The target is a deazaflavin-dependent oxidoreductase of the nitroreductase family, from a Candidatus Rokubacteria bacterium. The site of interest is a patch where strands, loops and part of a helix come together, and the binder is a nanobody of 126 residues.

Target sequence: MLTPDAEPQFLYLTTTGRRTGEAREIEIWFTALDAQAATTPPATRFYVVAEHGENAGWVRNLRADPAVTVRVGERRFGARARVVATTERLYDRVRASMIAKYGWGDGLVVELAPDA

Starting nanobody sequence: QVQLQESGGGLVQAGGSLRLSCAASERISSLFTVGWFRQGPGKEREFAAAIFLRADKTYYADSVKGRFTISRDNDKNTVYLQMNSLKPDDTAVYYCAAARRPLPTNLRDPDRYDYWGQGTQVTVSS

Predicted starting complex, target first:
Amino acid sequence: MLTPDAEPQFLYLTTTGRRTGEAREIEIWFTALDAQAATTPPATRFYVVAEHGENAGWVRNLRADPAVTVRVGERRFGARARVVATTERLYDRVRASMIAKYGWGDGLVVELAPDA
Amino acid sequence: QVQLQESGGGLVQAGGSLRLSCAASERISSLFTVGWFRQGPGKEREFAAAIFLRADKTYYADSVKGRFTISRDNDKNTVYLQMNSLKPDDTAVYYCAAARRPLPTNLRDPDRYDYWGQGTQVTVSS
Repeated sequence: MLTPDAEPQFLYLTTTGRRTGEAREIEIWFTALDAQAATTPPATRFYVVAEHGENAGWVRNLRADPAVTVRVGERRFGARARVVATTERLYDRVRASMIAKYGWGDGLVVELAPDA
Repeated sequence: QVQLQESGGGLVQAGGSLRLSCAASERISSLFTVGWFRQGPGKEREFAAAIFLRADKTYYADSVKGRFTISRDNDKNTVYLQMNSLKPDDTAVYYCAAARRPLPTNLRDPDRYDYWGQGTQVTVSS
């Protein structure tokens, strides 16, 4: 079962071009998960998957500057991007959620944690 | 090399219906993404609908949502676009397009699709 924050079909991710400094936006499949660790308050985080892994330009951009802008539905916010390793339990959770939503989830997983 | 052939276009009154077909030259099984694009007079080509064949997941442009339905028939190697409640603004050449992969990024961008049909004209009269 997907959370309500995952209802939109697309997320719009804006990264900073590592060579140009210019904003670059993509329209991408995503999912949303509530944090597993206890937090106060609990925080929803967003996840996207790069089909071409480290070769994707937007992945290279967020590795150079992990401060990104996210738009989902009517919400727009700053976030910090982090690559999720395949050895983390979170990787499998994101993959399962993406498969449930789109029928696909294979690639490099990026967590987008909204800024406080 | 998959070849795509659209059919089912024609002239229809506003409020009417048409069903477009996109026949593929090979099986349209797993991992194909098939989309419908349209180009109206004096306009750029725009996304209308797509289907992700592995999961039967469908996506629609806002302008056609609720009126158009994309579907498939594996036995006939064909993807359909059922168009109901047609409006004059739906007048366009409709193109079938495909890619042999999921399109998780920029699926509305025609440049993401590798294979294209020749198009079929739909004209909606008032």

Residues are numbered sequentially along each chain, without an antibody numbering scheme. On the target, the site comprises Y12, I26, E27 and I28 in strands, K101 and Y102 in a helix, and Q9, F10, W29, E51, G103 and W104 in loops. All structures here are computed, and the effect of each mutation is inferred from a model's assessment of the interface rather than measured.

The nanobody starts out using two loops. In CDR2, F52 rests on the target's W29, K57 reaches the target's K101 and Y102, and Y59 lies against its Q9 and F10. In CDR3, P102 and P104 both meet the target's W29 and W104, while P104 and N106 form backbone hydrogen bonds with its W29 and E27. The binder's R108 and R112 make salt bridges to the target's E27 and E51, respectively. Each variant is compared with the parent sequence, meaning the best design so far.

Here the CDR2 mutation A55G is examined. Predicted binding to the target is diminished by it. The alanine only grazes the target's Y102 and G103, and glycine keeps no steady contact. Losing a methyl group and loosening the backbone may both cost something, although so light a contact is thin evidence. The starting sequence remains the parent.

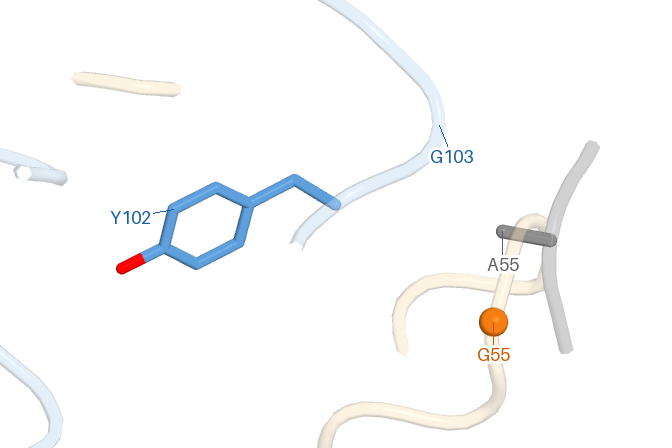
A55G beside the target's Y102 and G103, with the old side chain in gray, the new one in orange and target residues in blue. In every panel, a dashed line is a polar contact in that particular model; the text counts only contacts that most of the models share.

A change is made to the binder's CDR3: R100D. The predicted outcome for binding is an improvement. Neither the arginine nor the aspartate has a steady contact with the target, but the binder's T105 gains a hydrogen bond to the target's E51. The effect is presumably indirect, with the charge reversal perhaps altering how this arginine-rich loop settles. D100 is carried forward.

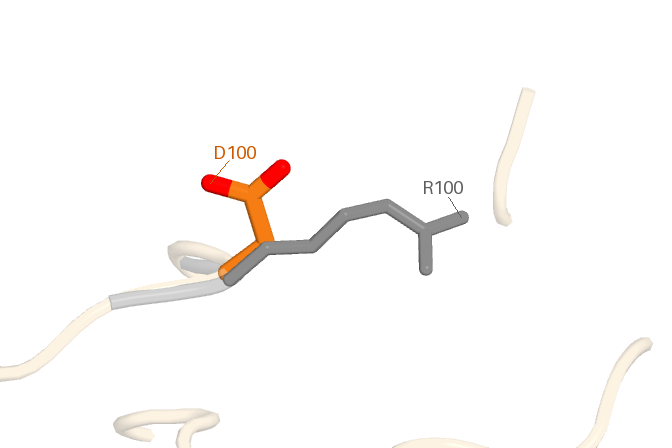
R100D, with no target residue near enough to be drawn.

The computed outcome of A55G, now on the parent containing D100, is essentially no change. The faint contact with the target's Y102 and G103 disappears again. Elsewhere, the binder's F52, R54 and L107 gain packing on the target's W104, G103 and W29, respectively, while its Y59 and T105 each lose a hydrogen bond. These shifts may cancel, and they show that the same mutation can fare differently in different backgrounds. A55 stays.

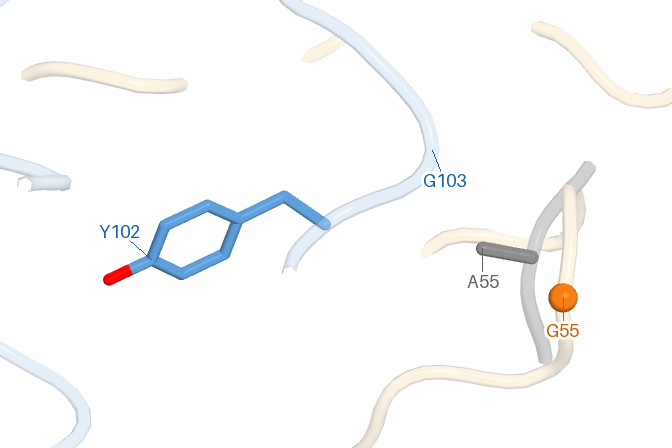
A55G in the D100 background, with the target's Y102 and G103.

K57Q, in CDR2, yields a binder that is predicted to grip the target more firmly than the parent sequence does. The lysine packs against the target's Y102, whereas glutamine only brushes Q9, K101 and Y102. The mutation removes a positive charge near a target lysine, but the contacts themselves do not account for the gain. Q57 joins D100 in the parent.

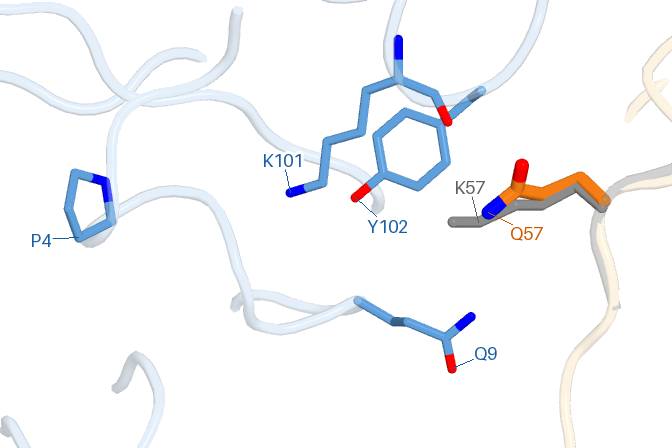
K57Q among the target's P4, Q9, K101 and Y102.

Here Y59H is examined, also in CDR2. Modelled binding is greatly diminished by it. In the current parent, the tyrosine lies against the target's Q9, F10 and W29 and hydrogen bonds to W29. Histidine keeps Q9 and F10 but loses W29 altogether, and new contacts made by the binder's F52 and T105 do not compensate. A smaller, more polar ring probably covers this aromatic patch less well. The mutation is discarded.

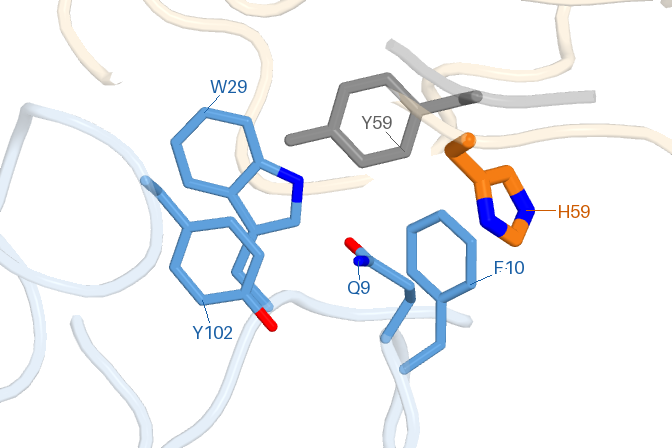
Y59H against the target's Q9, F10, W29 and Y102.

A change is made in CDR3: T105R. The expected outcome for binding is a steep decline. Threonine touches the target's I26 and hydrogen bonds to E51, while arginine gives up that bond and spreads across I26, I28 and W58. Meanwhile, the binder's N106 loses its backbone pairing with the target's E27, and its Y59 loses the target's W29. The long, charged side chain seems to gain contacts at the price of displacing the binder, so T105 is retained.

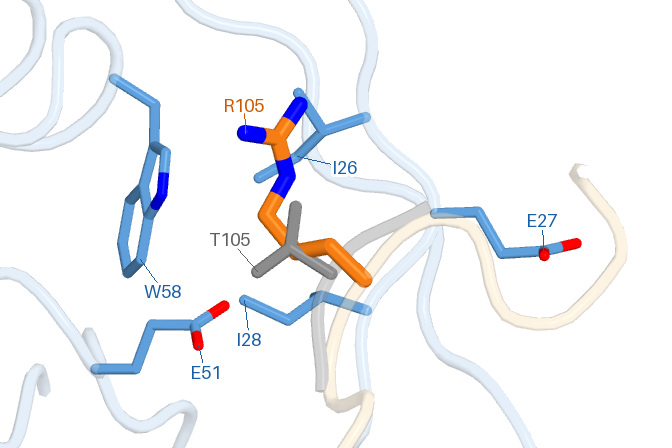
T105R with the target's I26, E27, I28, E51 and W58.

The predicted outcome of combining R54S in CDR2 with L107Y and R108W in CDR3 is a large loss. In the parent, R54 hydrogen bonds to the backbone of the target's G103, L107 lightly touches its E27 and W29, and R108 packs on its F10 and forms the salt bridge with E27. The variant cannot be placed on the target with confidence, so its contacts are unknown. Removing the salt bridge is a plausible cause, but the three mutations cannot be separated, and none is kept.

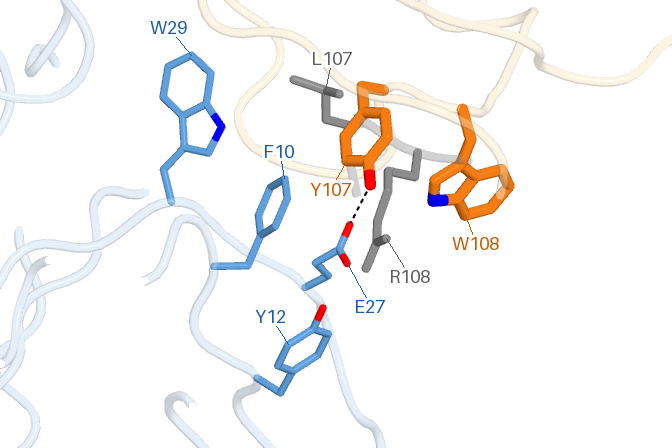
L107Y and R108W near the target's F10, Y12, E27 and W29.

T105S yields a binder that is expected to hold the target about as firmly as the parent sequence. Serine touches the target's I28 instead of I26 and lacks the hydrogen bond to E51. That bond therefore appears dispensable, which suggests that arginine's difficulty has more to do with bulk or charge. With nothing gained, the parent keeps threonine.

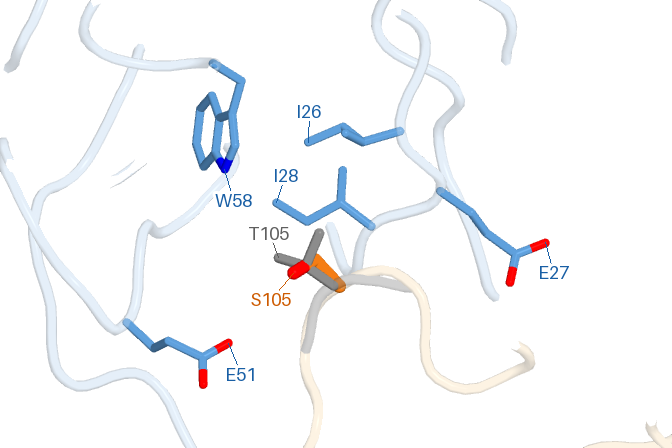
T105S with the target's I26, E27, I28, E51 and W58.

Here F52Q and Y59M in CDR2 are examined together with N106S in CDR3. Predicted binding is sharply diminished by them. The variant removes two aromatic rings that rest on the target's W29, along with the asparagine that hydrogen bonds to the backbone of its E27. No reliable binding arrangement emerges from the model. Stripping rings from an aromatic interface is likely to be costly, though each mutation's share is unknown. The parent is unchanged.

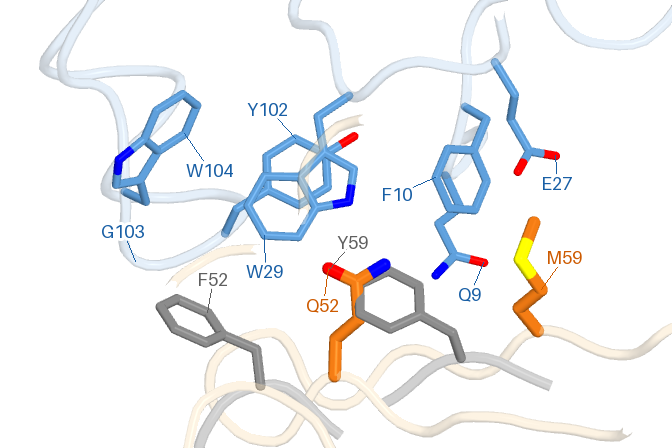
Y59M and F52Q around the target's Q9, F10, W29, Y102 and W104.

A change is made to the binder's CDR2: A55V. The computed outcome for binding is a large decline. Valine packs on the target's Y102, which alanine only grazes, but the binder's Y59 loses both its packing and its hydrogen bond with the target's W29. The binder's T105 also slides from the target's I26 to I28. A branched side chain here may wedge CDR2 into a less favorable position, and alanine is kept.

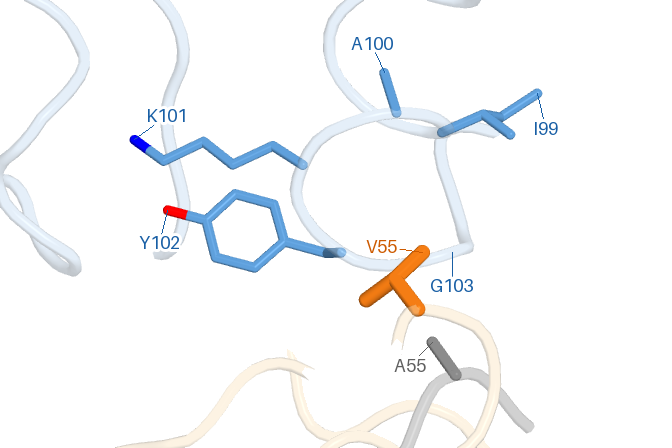
A55V beside the target's I99, A100, K101, Y102 and G103.

The modelled outcome of L103I, in CDR3, is a large loss of engagement with the target. Both isomers make only glancing contact with the target's W29, so the direct contacts explain little. However, the binder's Y59 again lets go of W29, and its T105 leaves the target's I26. Position 103 of the binder sits between two interface prolines, where branching close to the backbone may disturb the loop's shape. L103 stays.

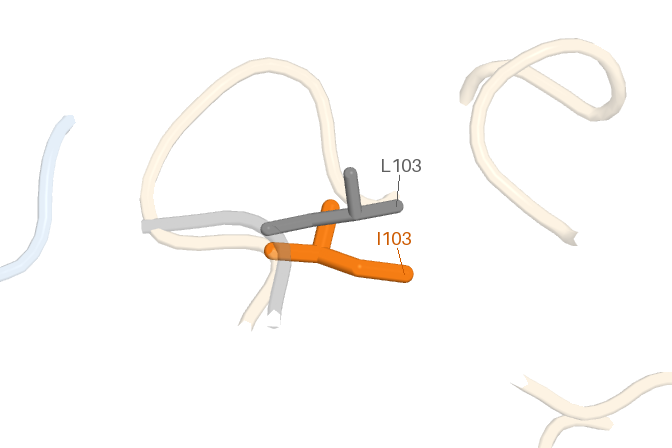
L103I, with no target residue close enough to appear.

T105I yields a binder that is predicted to grip the target less firmly than the parent sequence. Isoleucine contacts the target's I26, I28 and W58 and cannot hydrogen bond to E51. Since serine loses that bond without penalty, size is the likelier problem: both side chains large enough to reach W58 fare worse, even this hydrophobic one. The mutation is not adopted.

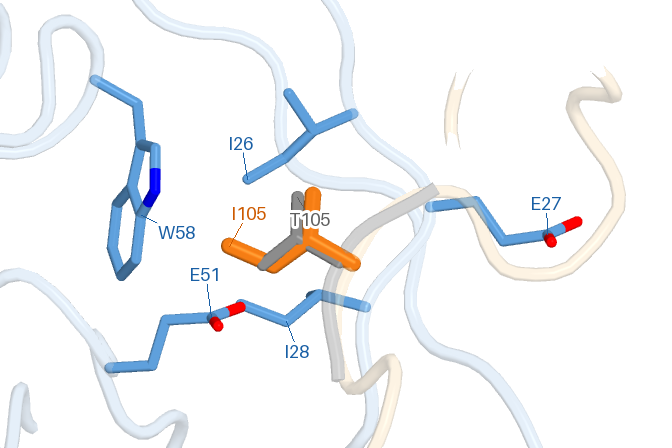
T105I with the target's I26, E27, I28, E51 and W58.

Here L31D in CDR1 is examined together with F52W and Y59F in CDR2. Predicted binding is enhanced by them. The binder's position 31 has no steady target contact before or after. W52 preserves the packing on the target's W29 and adds a hydrogen bond to the backbone of its Y102, something an indole NH can offer and phenylalanine cannot. F59 gives up the hydrogen bond to the target's W29 but covers Q9, F10, W29 and now Y102.

Set beside histidine, this suggests that ring packing matters more at position 59 than the hydroxyl does. No single mutation can be credited with the gain, and all three enter the parent.

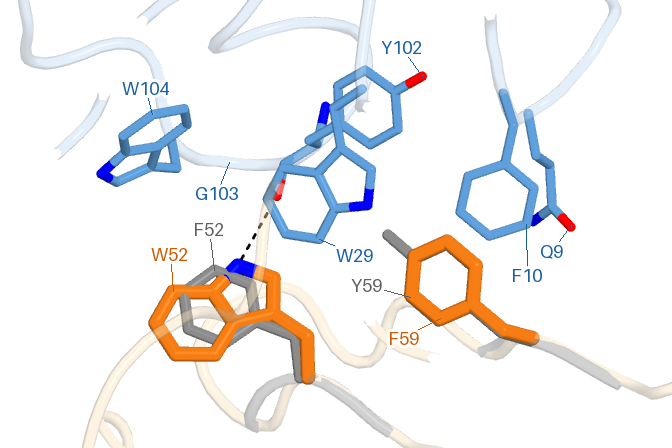
Y59F and F52W around the target's Q9, F10, W29, Y102, G103 and W104.

A change is made to this new parent: Q57K, which restores the original lysine. The expected outcome for binding is no appreciable change. In place of glutamine's light touches, lysine hydrogen bonds to the backbone of the target's K101 and packs on Y102. The added contacts bring no benefit, and glutamine's earlier advantage apparently depends on the background. Q57 remains.

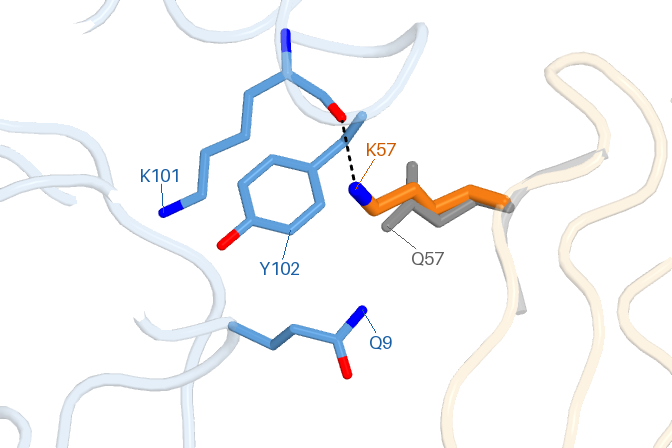
Q57K near the target's Q9, K101 and Y102.

The predicted outcome of R112H, in CDR3, is a severe loss. Arginine forms a salt bridge with the target's E51, whereas the shorter, mostly neutral histidine makes no steady contact. The binder's N106 also loses both hydrogen bonds to the target's E27. The salt bridge thus appears to help hold CDR3 in register along the target strand, and R112 is retained.

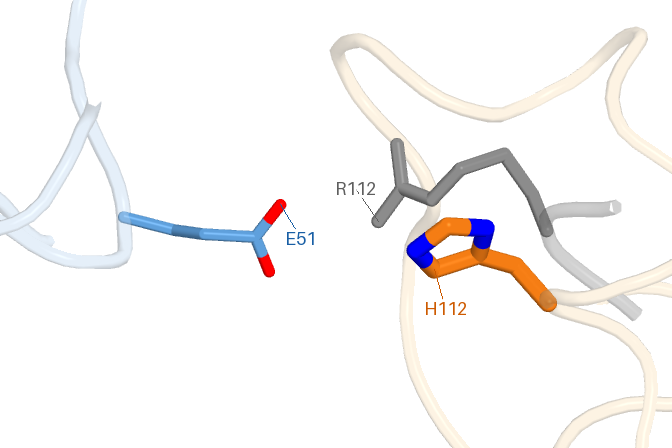
R112H and the target's E51.

The combination of W52Y and A55S in CDR2 with L107V in CDR3 yields a binder computed to hold the target less firmly than the parent sequence. Y52 packs on the target's W29 and W104 but loses the hydrogen bond to the backbone of Y102, a contact that S55 now makes. V107 touches the target's F10, where leucine rests on W29. The exchanged contacts may be poorer substitutes, but the responsible mutation cannot be identified. All three are dropped.

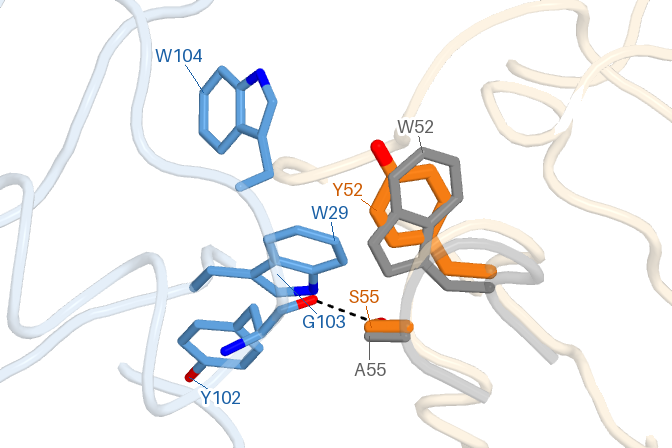
W52Y and A55S near the target's W29, Y102, G103 and W104.

Here Q57F is examined. Modelled binding is essentially unaffected by it. Phenylalanine packs against the target's Q9 and Y102, which glutamine merely brushes. As with lysine in this background, closer contact earns nothing, so the position seems tolerant. The parent keeps Q57.

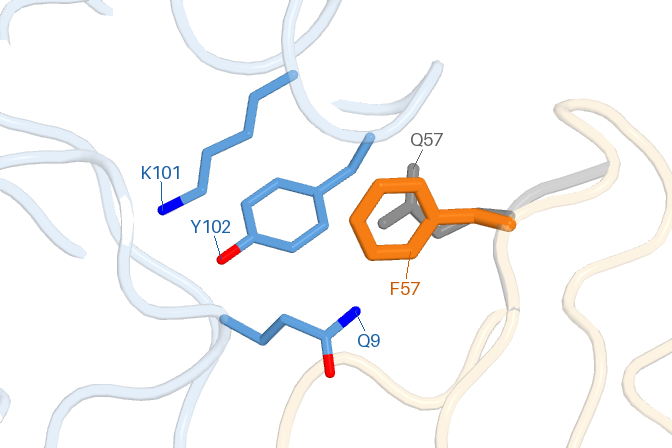
Q57F near the target's Q9, K101 and Y102.

The best design overall carries L31D, F52W, K57Q, Y59F and R100D. Its interface is modelled with confidence, and it is predicted to bind far better than the starting nanobody.

Final sequence: QVQLQESGGGLVQAGGSLRLSCAASERISSDFTVGWFRQGPGKEREFAAAIWLRADQTFYADSVKGRFTISRDNDKNTVYLQMNSLKPDDTAVYYCAAADRPLPTNLRDPDRYDYWGQGTQVTVSS

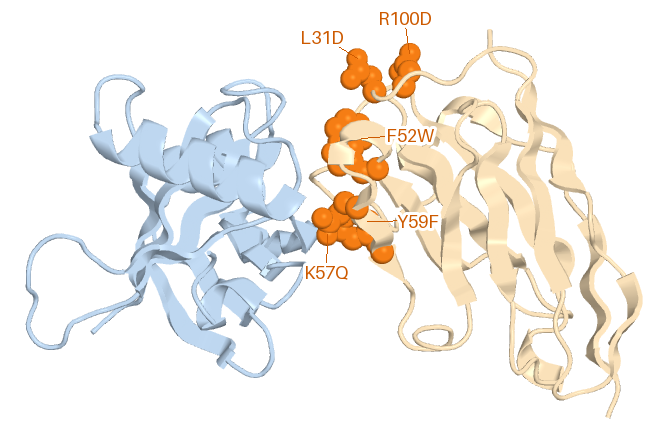
The final complex, with the target in pale blue, the binder in pale orange and the side chains that differ from the start as orange spheres.

The predictions favor a binder that surrounds the target's W29 and neighboring aromatics with rings. In the best design these are W52, which also hydrogen bonds to the backbone of the target's Y102, F59, which spans the target's Q9, F10, W29 and Y102, and the CDR3 prolines P102 and P104. The binder's P104 and N106 pair with the target backbone, and arginines at 108 and 112 meet the target's E27 and E51, with the evidence clearest for R112.

Around these anchors, the predictions prefer small residues, namely alanine at binder position 55 and threonine or serine at 105. They also favor leucine over isoleucine at 103 and aspartate over arginine at 100, while position 57 accepts glutamine, lysine or phenylalanine in the final background. They disfavor histidine at 59 or 112 and added bulk at 55 or 105. An extra contact is a poor trade when it pulls the binder away from the target's W29 or breaks the backbone pairing with its E27.